# Reading a Nanobody Interface on a DUF732 Domain, One Mutation at a Time

The surface that this binder covers is a patchwork. Much of it is greasy, with aromatic side chains, a proline, a leucine and a valine, but charge sits around it: arginines on one side, acidic residues on the other. A good partner has to bury the greasy part while giving each charge something suitable to face.

The target is the DUF732 domain-containing protein from Geodermatophilus sabuli, and the binder is a nanobody, a single antibody domain that makes contact mostly through three loops, CDR1, CDR2 and CDR3. All structures and outcomes here are computed: each mutant is judged from a predicted model of the complex and how its interface scores, not from an experiment.

Target sequence: MPIPAPGQTEAEARDEAYLRILAQRPNLSTDATRLFDLADVTCRGFVTGGTGEDVAADLLDRGLSGADASFVAALATYAYCPLFFEDVVYL

Starting nanobody: QVQLQESGGGLVQAGGSLRLSCAASGSRLSIPAMGWYRQAPGKEREFVAGIDSDGSTIYADSVKGRFTISRDNDTVYLQMNSLKPEDTAVYYCAAGVILNYETGRGKRYWGQGTQVTVSS

Backbone model:
């Protein structure tokens, strides 16, 4: 539950928290466009009927380690598609 | 503990419309995401539509352009137009509650389901 700063929207606070938390992982890209693309891949995977295993595999195919794939999937669902949070598998 | 109360299901002829409603109660915090799933006989439950607290929507490809999800606080609605026999299913309301971002605690709640039957 990121709380927006004065003048910040809820969406902006969510995006800032997503990037800030992922920046703590040394082997992930620091490019925001790439990191948001990973969230879109995760959420679109579930929306189209994919399993947690399908989403994990797609993130691995994009070059993430198993640990980073799990972390990104959990955070992305948490931030952007919470209906799917319980479908994430952990590698 | 979140409780979800669905209504609005029923029998309708193909091409017709129905509007589903789901009211959430028992949450001390506003619910970050609400949505609808459906399950046809002999099939797995599938995602239909979702809406977050800022009004952003997501739809399964099979319903885009025909279904519209909307939200008023912790009540979610699904307007279903141009209904087809393949839309026949039990429709379940769902709520995704985030308890703590820092510890990753969250939970998904389900309604009891409401039957939608689309006849030829």
């Amino acid at each position: 539950m990121p709380i927006p700063a004065p003048g910040q929207t809820e969406a902006e606070a969510r995006d800032e928290a997503y990037l800030r938390i992922l920046a703590q992982r040394p082997n992930l890209s620091t490019d925001a466009t790439r990191l948001f693309d990973l969230a879109d891949v995760t959420c679109r995977g579930f929306v189209t009927g994919g399993t947690g295993e399908d989403v994990a595999a797609d993130l691995l195919d994009r070059g993430l380690s198993g640990a980073d794939a799990s972390f990104v999937a959990a955070l992305a669902t948490y931030a952007y598609c919470p209906l799917f949070f319980e479908d994430v598998v952990y590698l | 503990q979140v409780q979800l109360q669905e209504s609005g299901g029923g029998l309708v002829q193909a091409g017709g419309s129905l509007r589903l409603s789901c009211a959430a109660s028992g949450s001390r915090l506003s619910i970050p995401a609400m949505g609808w799933y459906r399950q046809a006989p002999g099939k797995e439950r599938e995602f239909v539509a979702g809406i977050d607290s800022d009004g952003s929507t997501i739809y399964a490809d099979s319903v885009k352009g025909r279904f519209t999800i909307s939200r008023d606080n912790d009540t979610v609605y699904l307007q279903m137009n141009s209904l087809k026999p393949e839309d026949t299913a039990v429709y379940y309301c769902a709520a995704g509650v985030i308890l703590n971002y820092e510890t990753g605690r969250g939970k998904r709640y389900w309604g009891q389901g409401t039957q939608v039957t689309v006849s030829s």

Numbers simply count along each chain as shown, so the nanobody's may differ from standard antibody numbering.

In the starting model, CDR2 faces the target's R14 with two acids, D52 and D54, while its I58 rests against the target's V47. From CDR3, I98 and Y101 cover the target's Y78, and R108 reaches the acidic end of the patch, where it pairs with D87. A33 in CDR1 sits on P82, and the framework residue F47 covers V47 and F84. Each mutant below is compared with the running best, which changes only when a mutant ranks higher.

## D52N

The first mutation replaces the aspartate at position 52, in CDR2, with asparagine, and the calculation strongly favors it. D52 forms a salt bridge with the target's R14. N52 gives that up; its side chain instead hydrogen-bonds to the backbone of the target's Y80 and rests against P82. Elsewhere, the binder's I98 gains contact with F85, while Y37 loses a hydrogen bond to the backbone of L83 and Y101 moves off M1 and P2.

A likely reason is that a neutral, polar amide suits this spot beside backbone and proline better than a full charge does, particularly as D54 still pairs with R14. D52N becomes the running best.

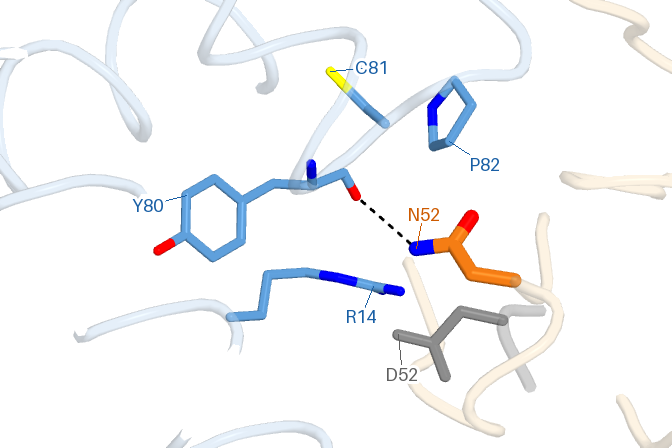
Close-up of D52N, with the old side chain in gray, the new one in orange and the target's R14, Y80, C81 and P82 in blue. The close-ups each come from a single predicted structure, whose polar contacts are dashed; some don't hold up in repeat predictions, and the text doesn't count them.

## D54R

Two residues along CDR2, aspartate 54 becomes arginine. This mutant ranks far lower than the running best. D54 forms a salt bridge with the target's R14 and also touches E10. With R54, the model no longer settles on a placement for the side chain that can be trusted.

The probable cause is charge: the mutation removes the acid that pairs with R14 and puts a second positive group in its place. The running best stays as it was, with D54.

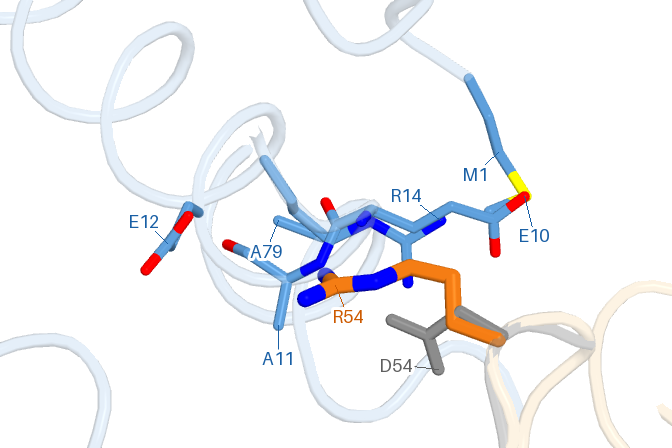
Close-up of D54R, laid onto the earlier design's pose, with the target's M1, E10, A11, E12, R14 and A79.

## Y59Q/G106K

This mutant carries two mutations, tyrosine 59 to glutamine in CDR2 and glycine 106 to lysine in CDR3. Together they are heavily disfavored. In the running best, the backbone of Y59 hydrogen-bonds to the target's R44; Q59 loses that bond and only grazes V47. G106 lies lightly against F85 and E86, whereas K106 presses on F85, and the binder's I98 loses its own contact with F85.

So a hydrogen bond disappears at one site and a long side chain crowds in at the other. Either could account for the drop, and because the mutations arrive together, neither can be singled out. Both are dropped.

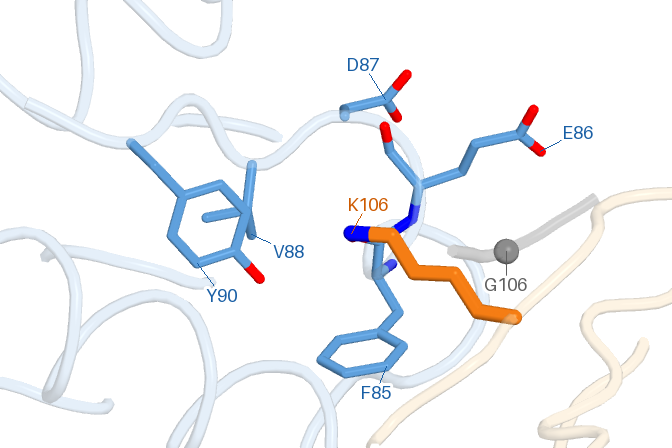
Close-up of G106K, with the target's F85, E86, D87, V88 and Y90.

## I98L

Isoleucine 98, in CDR3, becomes leucine, and the mutant ranks lower, a plain loss rather than a collapse. I98 touches the target's Y78 and F85. L98 keeps Y78 but loses F85, while S53 in CDR2 gains a hydrogen bond to E10.

The two side chains are equally greasy and have the same number of atoms, so what differs is shape. The missing F85 contact may contribute, but the contacts pull in both directions and don't settle the matter. Isoleucine stays.

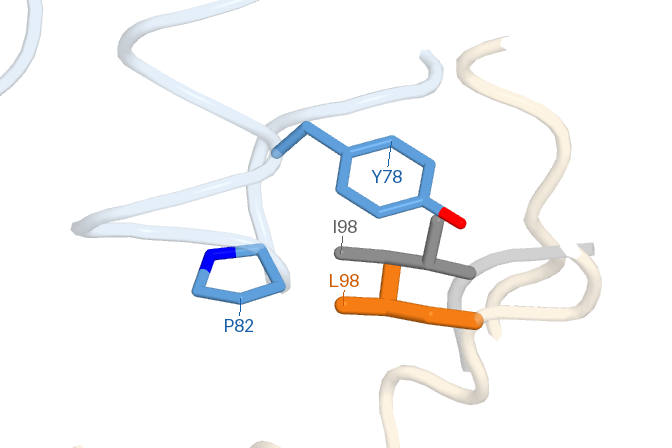
Close-up of I98L, with the old binder laid onto the new pose and the target's Y78 and P82.

## N52V

Position 52 changes again, this time from the asparagine of the running best to valine. The calculation puts this mutant far below. N52 holds the backbone of the target's Y80 through a side-chain hydrogen bond and touches P82; V52 has no reliably modelled placement.

Valine is not much smaller than asparagine, but its side chain cannot hydrogen-bond. The inference is that this position needs a polar group, and that greasy contact with P82 alone would not be enough. N52 is retained.

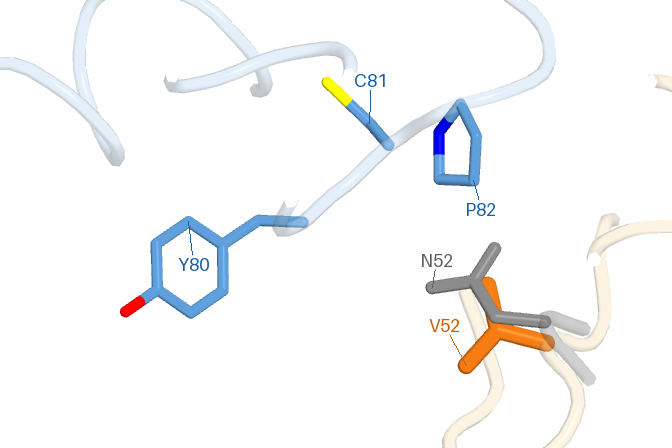
Close-up of N52V, with the target's Y80, C81 and P82.

## D54L

At position 54, aspartate gives way to leucine, and the result is strongly disfavored. The salt bridge to the target's R14 and the contact with E10 are both lost from the confident picture, since the model cannot place L54 dependably.

Leucine brings no repelling charge, but it has nothing to offer an arginine either. Losing the acid therefore looks costly in itself. The running best keeps D54.

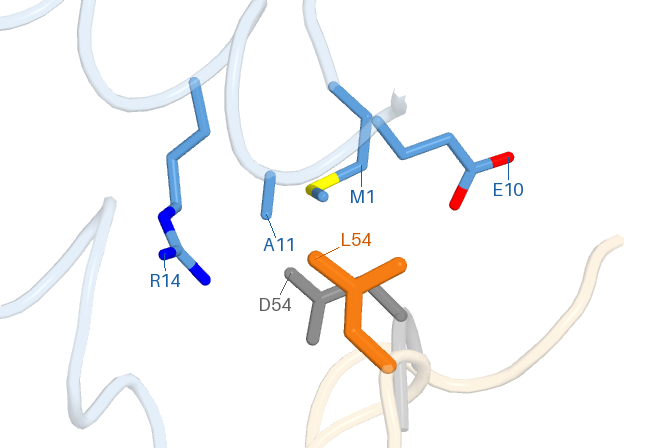
Close-up of D54L, with the target's M1, E10, A11 and R14.

## R108S

Arginine 108, near the end of CDR3, becomes serine, and the mutant falls far below the running best. R108 does several jobs at once. Its side chain forms a salt bridge with the target's D87 and hydrogen-bonds to the backbone of L83, its backbone hydrogen-bonds to E86, and it also lies against L83 and E86. For S108, no position is predicted with confidence.

Serine is polar but short and uncharged, so it cannot replace the salt bridge, which probably explains much of the loss. R108 remains in place.

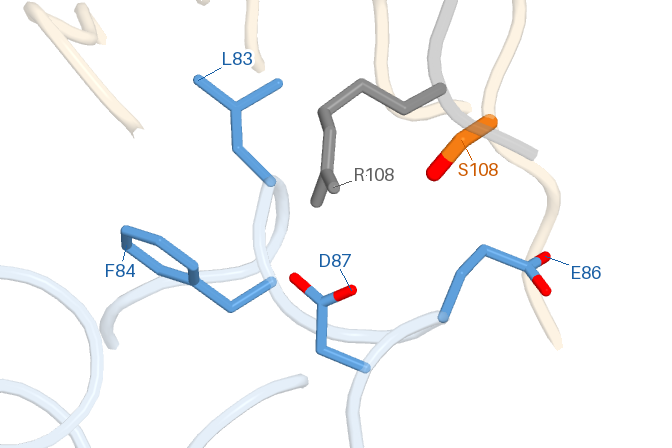
Close-up of R108S, with the target's L83, F84, E86 and D87.

## R108E

The same arginine is now exchanged for glutamate, and again the mutant ranks much lower. The contacts at stake are those just described: D87, E86 and the backbone of L83. E108 has no trustworthy placement among them.

Glutamate is long and charged, but its charge has the wrong sign. Beside E86 and D87, a third acid would be expected to repel where arginine attracts. The mutation is not kept.

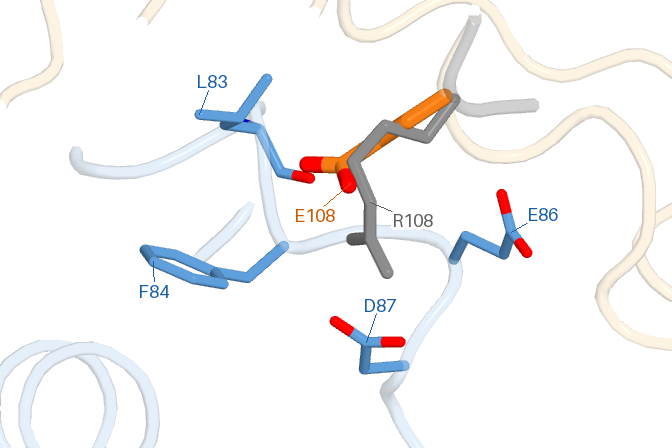
Close-up of R108E, laid onto the earlier design's pose, with the target's L83, F84, E86 and D87.

## D54Q

Glutamine replaces aspartate 54, and the calculation disfavors it by a wide margin. D54 brings its salt bridge with the target's R14 and its contact with E10; Q54 is left without a dependable pose.

This is an instructive comparison, because glutamine is polar and can still hydrogen-bond. What it lacks is the negative charge. With arginine, leucine and glutamine all ranking far lower here, the simplest reading is that R14 wants an acid opposite it. D54 stays.

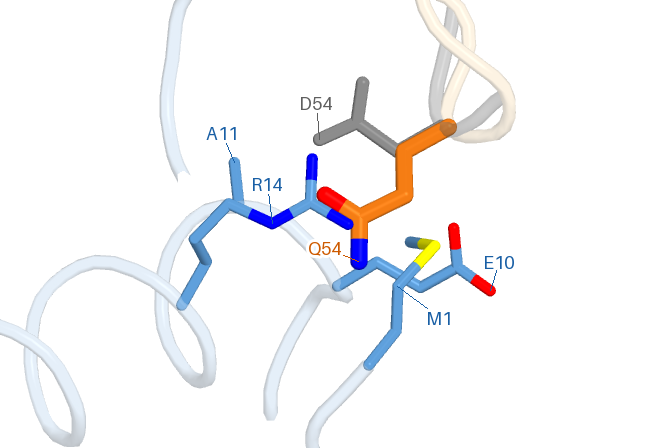
Close-up of D54Q, laid onto the earlier design's pose, with the target's M1, E10, A11 and R14.

## G96A

Glycine 96, early in CDR3, becomes alanine, and this mutant is favored over the running best. G96 only brushes the target's L83. A96 sits properly against both P82 and L83.

The mutation adds a single methyl group, small and greasy, facing two greasy target residues. That extra contact is the likely source of the gain. G96A joins D52N in the running best.

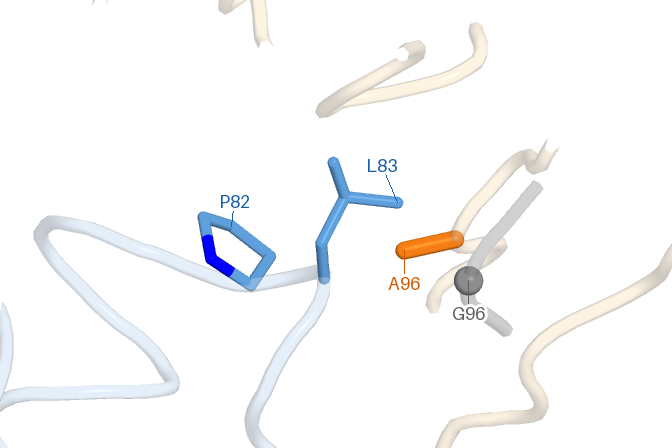
Close-up of G96A, with the target's P82 and L83.

## I58T

In CDR2, isoleucine 58 becomes threonine, and the mutant ranks about level with the running best. Both side chains rest against the target's V47, and the binder's A33 picks up a contact with L83.

Threonine is a little smaller and more polar, yet it preserves the one contact that I58 makes, which fits the lack of any real change. With no advantage to carry forward, the running best keeps I58.

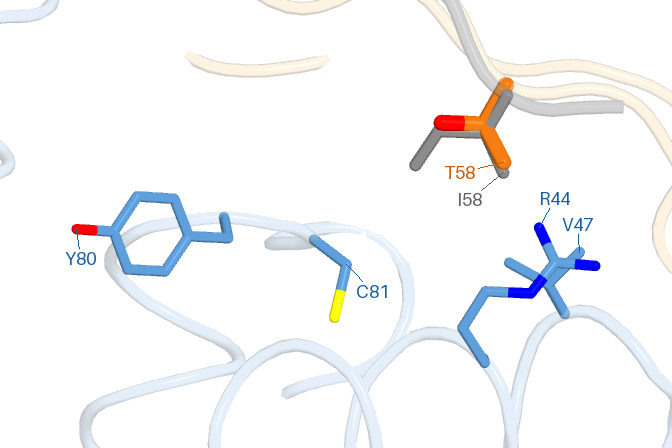
Close-up of I58T, with the target's R44, V47, Y80 and C81.

## A95R

Alanine 95, next to the newly changed position 96, becomes arginine. The mutant ranks lower. Before and after, residue 95 does no more than skim the target's L83, so a much larger, charged side chain gains no substantial contact.

The contacts don't explain why the ranking falls; they show only that the added bulk and charge find no partner. A95 is kept.

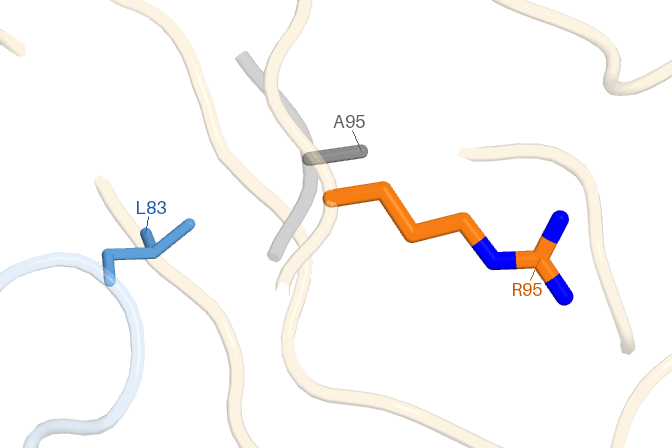
Close-up of A95R, with the target's L83.

## G50A

Glycine 50, at the start of CDR2, becomes alanine, with essentially no change in rank. The residue has only a light touch on the target's L83 in either form. Nearby, the binder's P32 gains contact with M1, and I58 with C81.

These small gains don't translate into a better prediction. An added methyl group seems to be tolerated here, without being rewarded. The running best keeps G50.

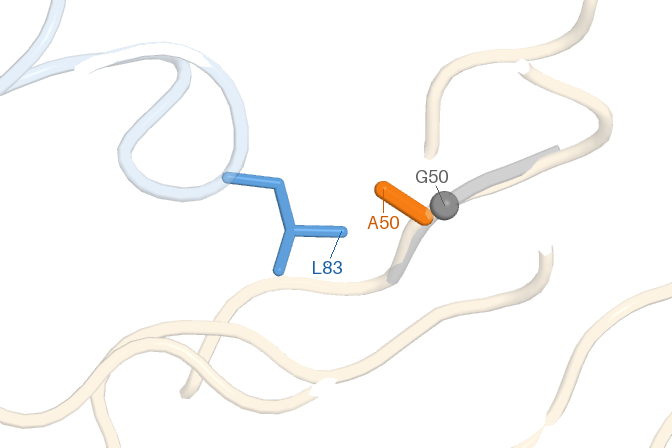
Close-up of G50A, with the target's L83.

## I58W/E102G

Two mutations come together here: isoleucine 58 to tryptophan in CDR2, and glutamate 102 to glycine in CDR3. The pair ranks higher than the running best. I58 touches only the target's V47, whereas W58 covers C43, V47 and C81, and its side chain hydrogen-bonds to the backbone of Y80. Residue 102 makes no lasting contact with the target in either form.

Tryptophan's large aromatic surface offers a plausible reason for the gain, but no mutant separates the two mutations, so a contribution from E102G can't be excluded. Both enter the running best.

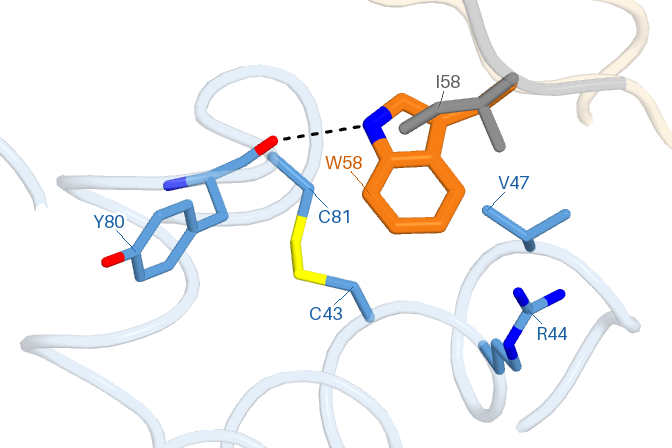
Close-up of I58W, with the target's C43, R44, V47, Y80 and C81.

## G35H/I98M

Glycine 35 in CDR1 becomes histidine and isoleucine 98 in CDR3 becomes methionine. This double mutant is strongly disfavored. G35 scarcely meets the target's L83, while I98 rests on Y78. Neither H35 nor M98 is placed with any confidence.

Histidine is far bulkier than glycine, and methionine is more flexible than isoleucine, so either might disturb the fit. The result belongs to the pair, and neither mutation is carried forward.

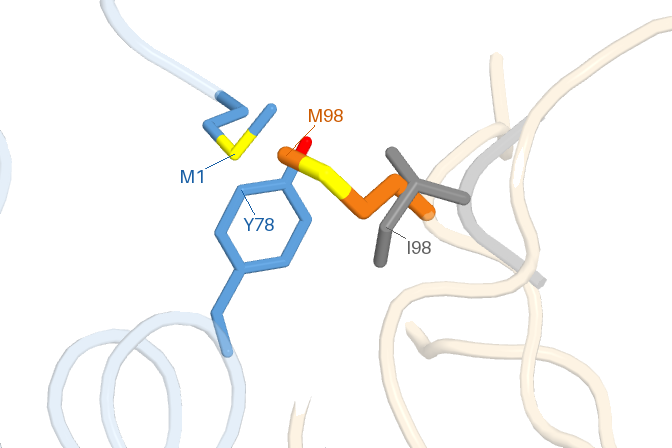
Close-up of I98M, laid onto the earlier design's pose, with the target's M1 and Y78.

## G50I

Glycine 50 changes once more, now to isoleucine, and the mutant drops far below the running best. Locally the contacts look richer: I50 presses on the target's C81 and L83, where G50 merely grazed L83, and the binder's R108 adds a contact with L83. Yet P32 comes away from P82, and W58 loses C81.

It seems likely that the larger side chain crowds its neighbors, costing more than its own contacts return. G50 therefore stays.

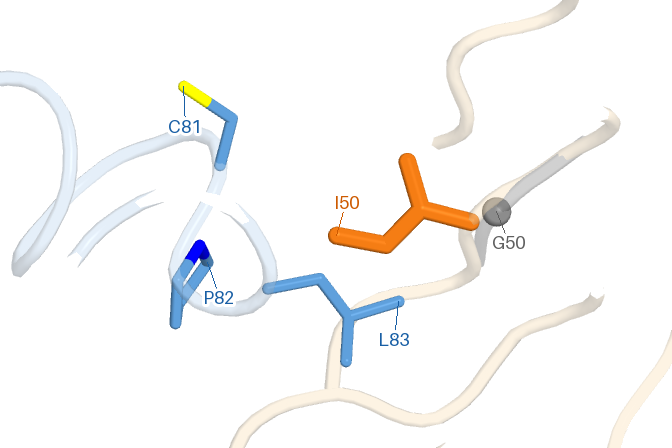
Close-up of G50I, with the target's C81, P82 and L83.

## The overall best design

The overall best is the mutant D52N/G96A/I58W/E102G, which the calculation ranks far above the starting nanobody. Its modelled interface is confident, though whether it binds in reality remains unknown.

Final nanobody: QVQLQESGGGLVQAGGSLRLSCAASGSRLSIPAMGWYRQAPGKEREFVAGINSDGSTWYADSVKGRFTISRDNDTVYLQMNSLKPEDTAVYYCAAAVILNYGTGRGKRYWGQGTQVTVSS

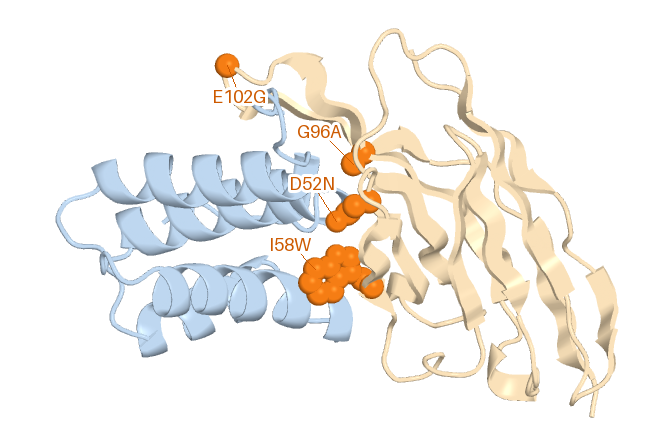
The whole final complex, with the target in pale blue, the binder in pale orange and the side chains that differ from the start as orange spheres.

## What this target wants from a binder

The predictions favor a binder that anchors both charged edges and fills the greasy middle without crowding it. At position 54, they favor a negative charge facing the target's R14; positive, greasy and neutral polar replacements all rank far lower. At position 108, they favor arginine, which meets D87, E86 and the backbone of L83. A short polar residue or an acid does badly there.

Position 52 calls for something subtler. Asparagine, neutral and able to hydrogen-bond to the backbone of Y80, ranks well above both aspartate and valine. One acid near R14 appears useful, but a second one close by is not necessarily better.

In the greasy middle, fit matters more than bulk. Alanine at 96 gains P82 and L83 and is preferred to glycine. Position 58 accepts isoleucine or threonine about equally, and tryptophan, with its broad contact around V47, looks better still, though that gain is shared with E102G. At 98, isoleucine against Y78 is the safest choice: leucine ranks lower, and methionine has been seen only in a poor double mutant.

Finally, be wary of large side chains where the binder passes close to the target with little contact. At position 50, alanine is neutral but isoleucine is costly, and arginine at 95 ranks lower without gaining a partner. Histidine at 35 and lysine at 106 also appear in disfavored mutants, but each came with a second mutation, so the case against them is only suggestive. The broader lesson is to judge a new contact by what it does to its neighbors as well as by what it adds.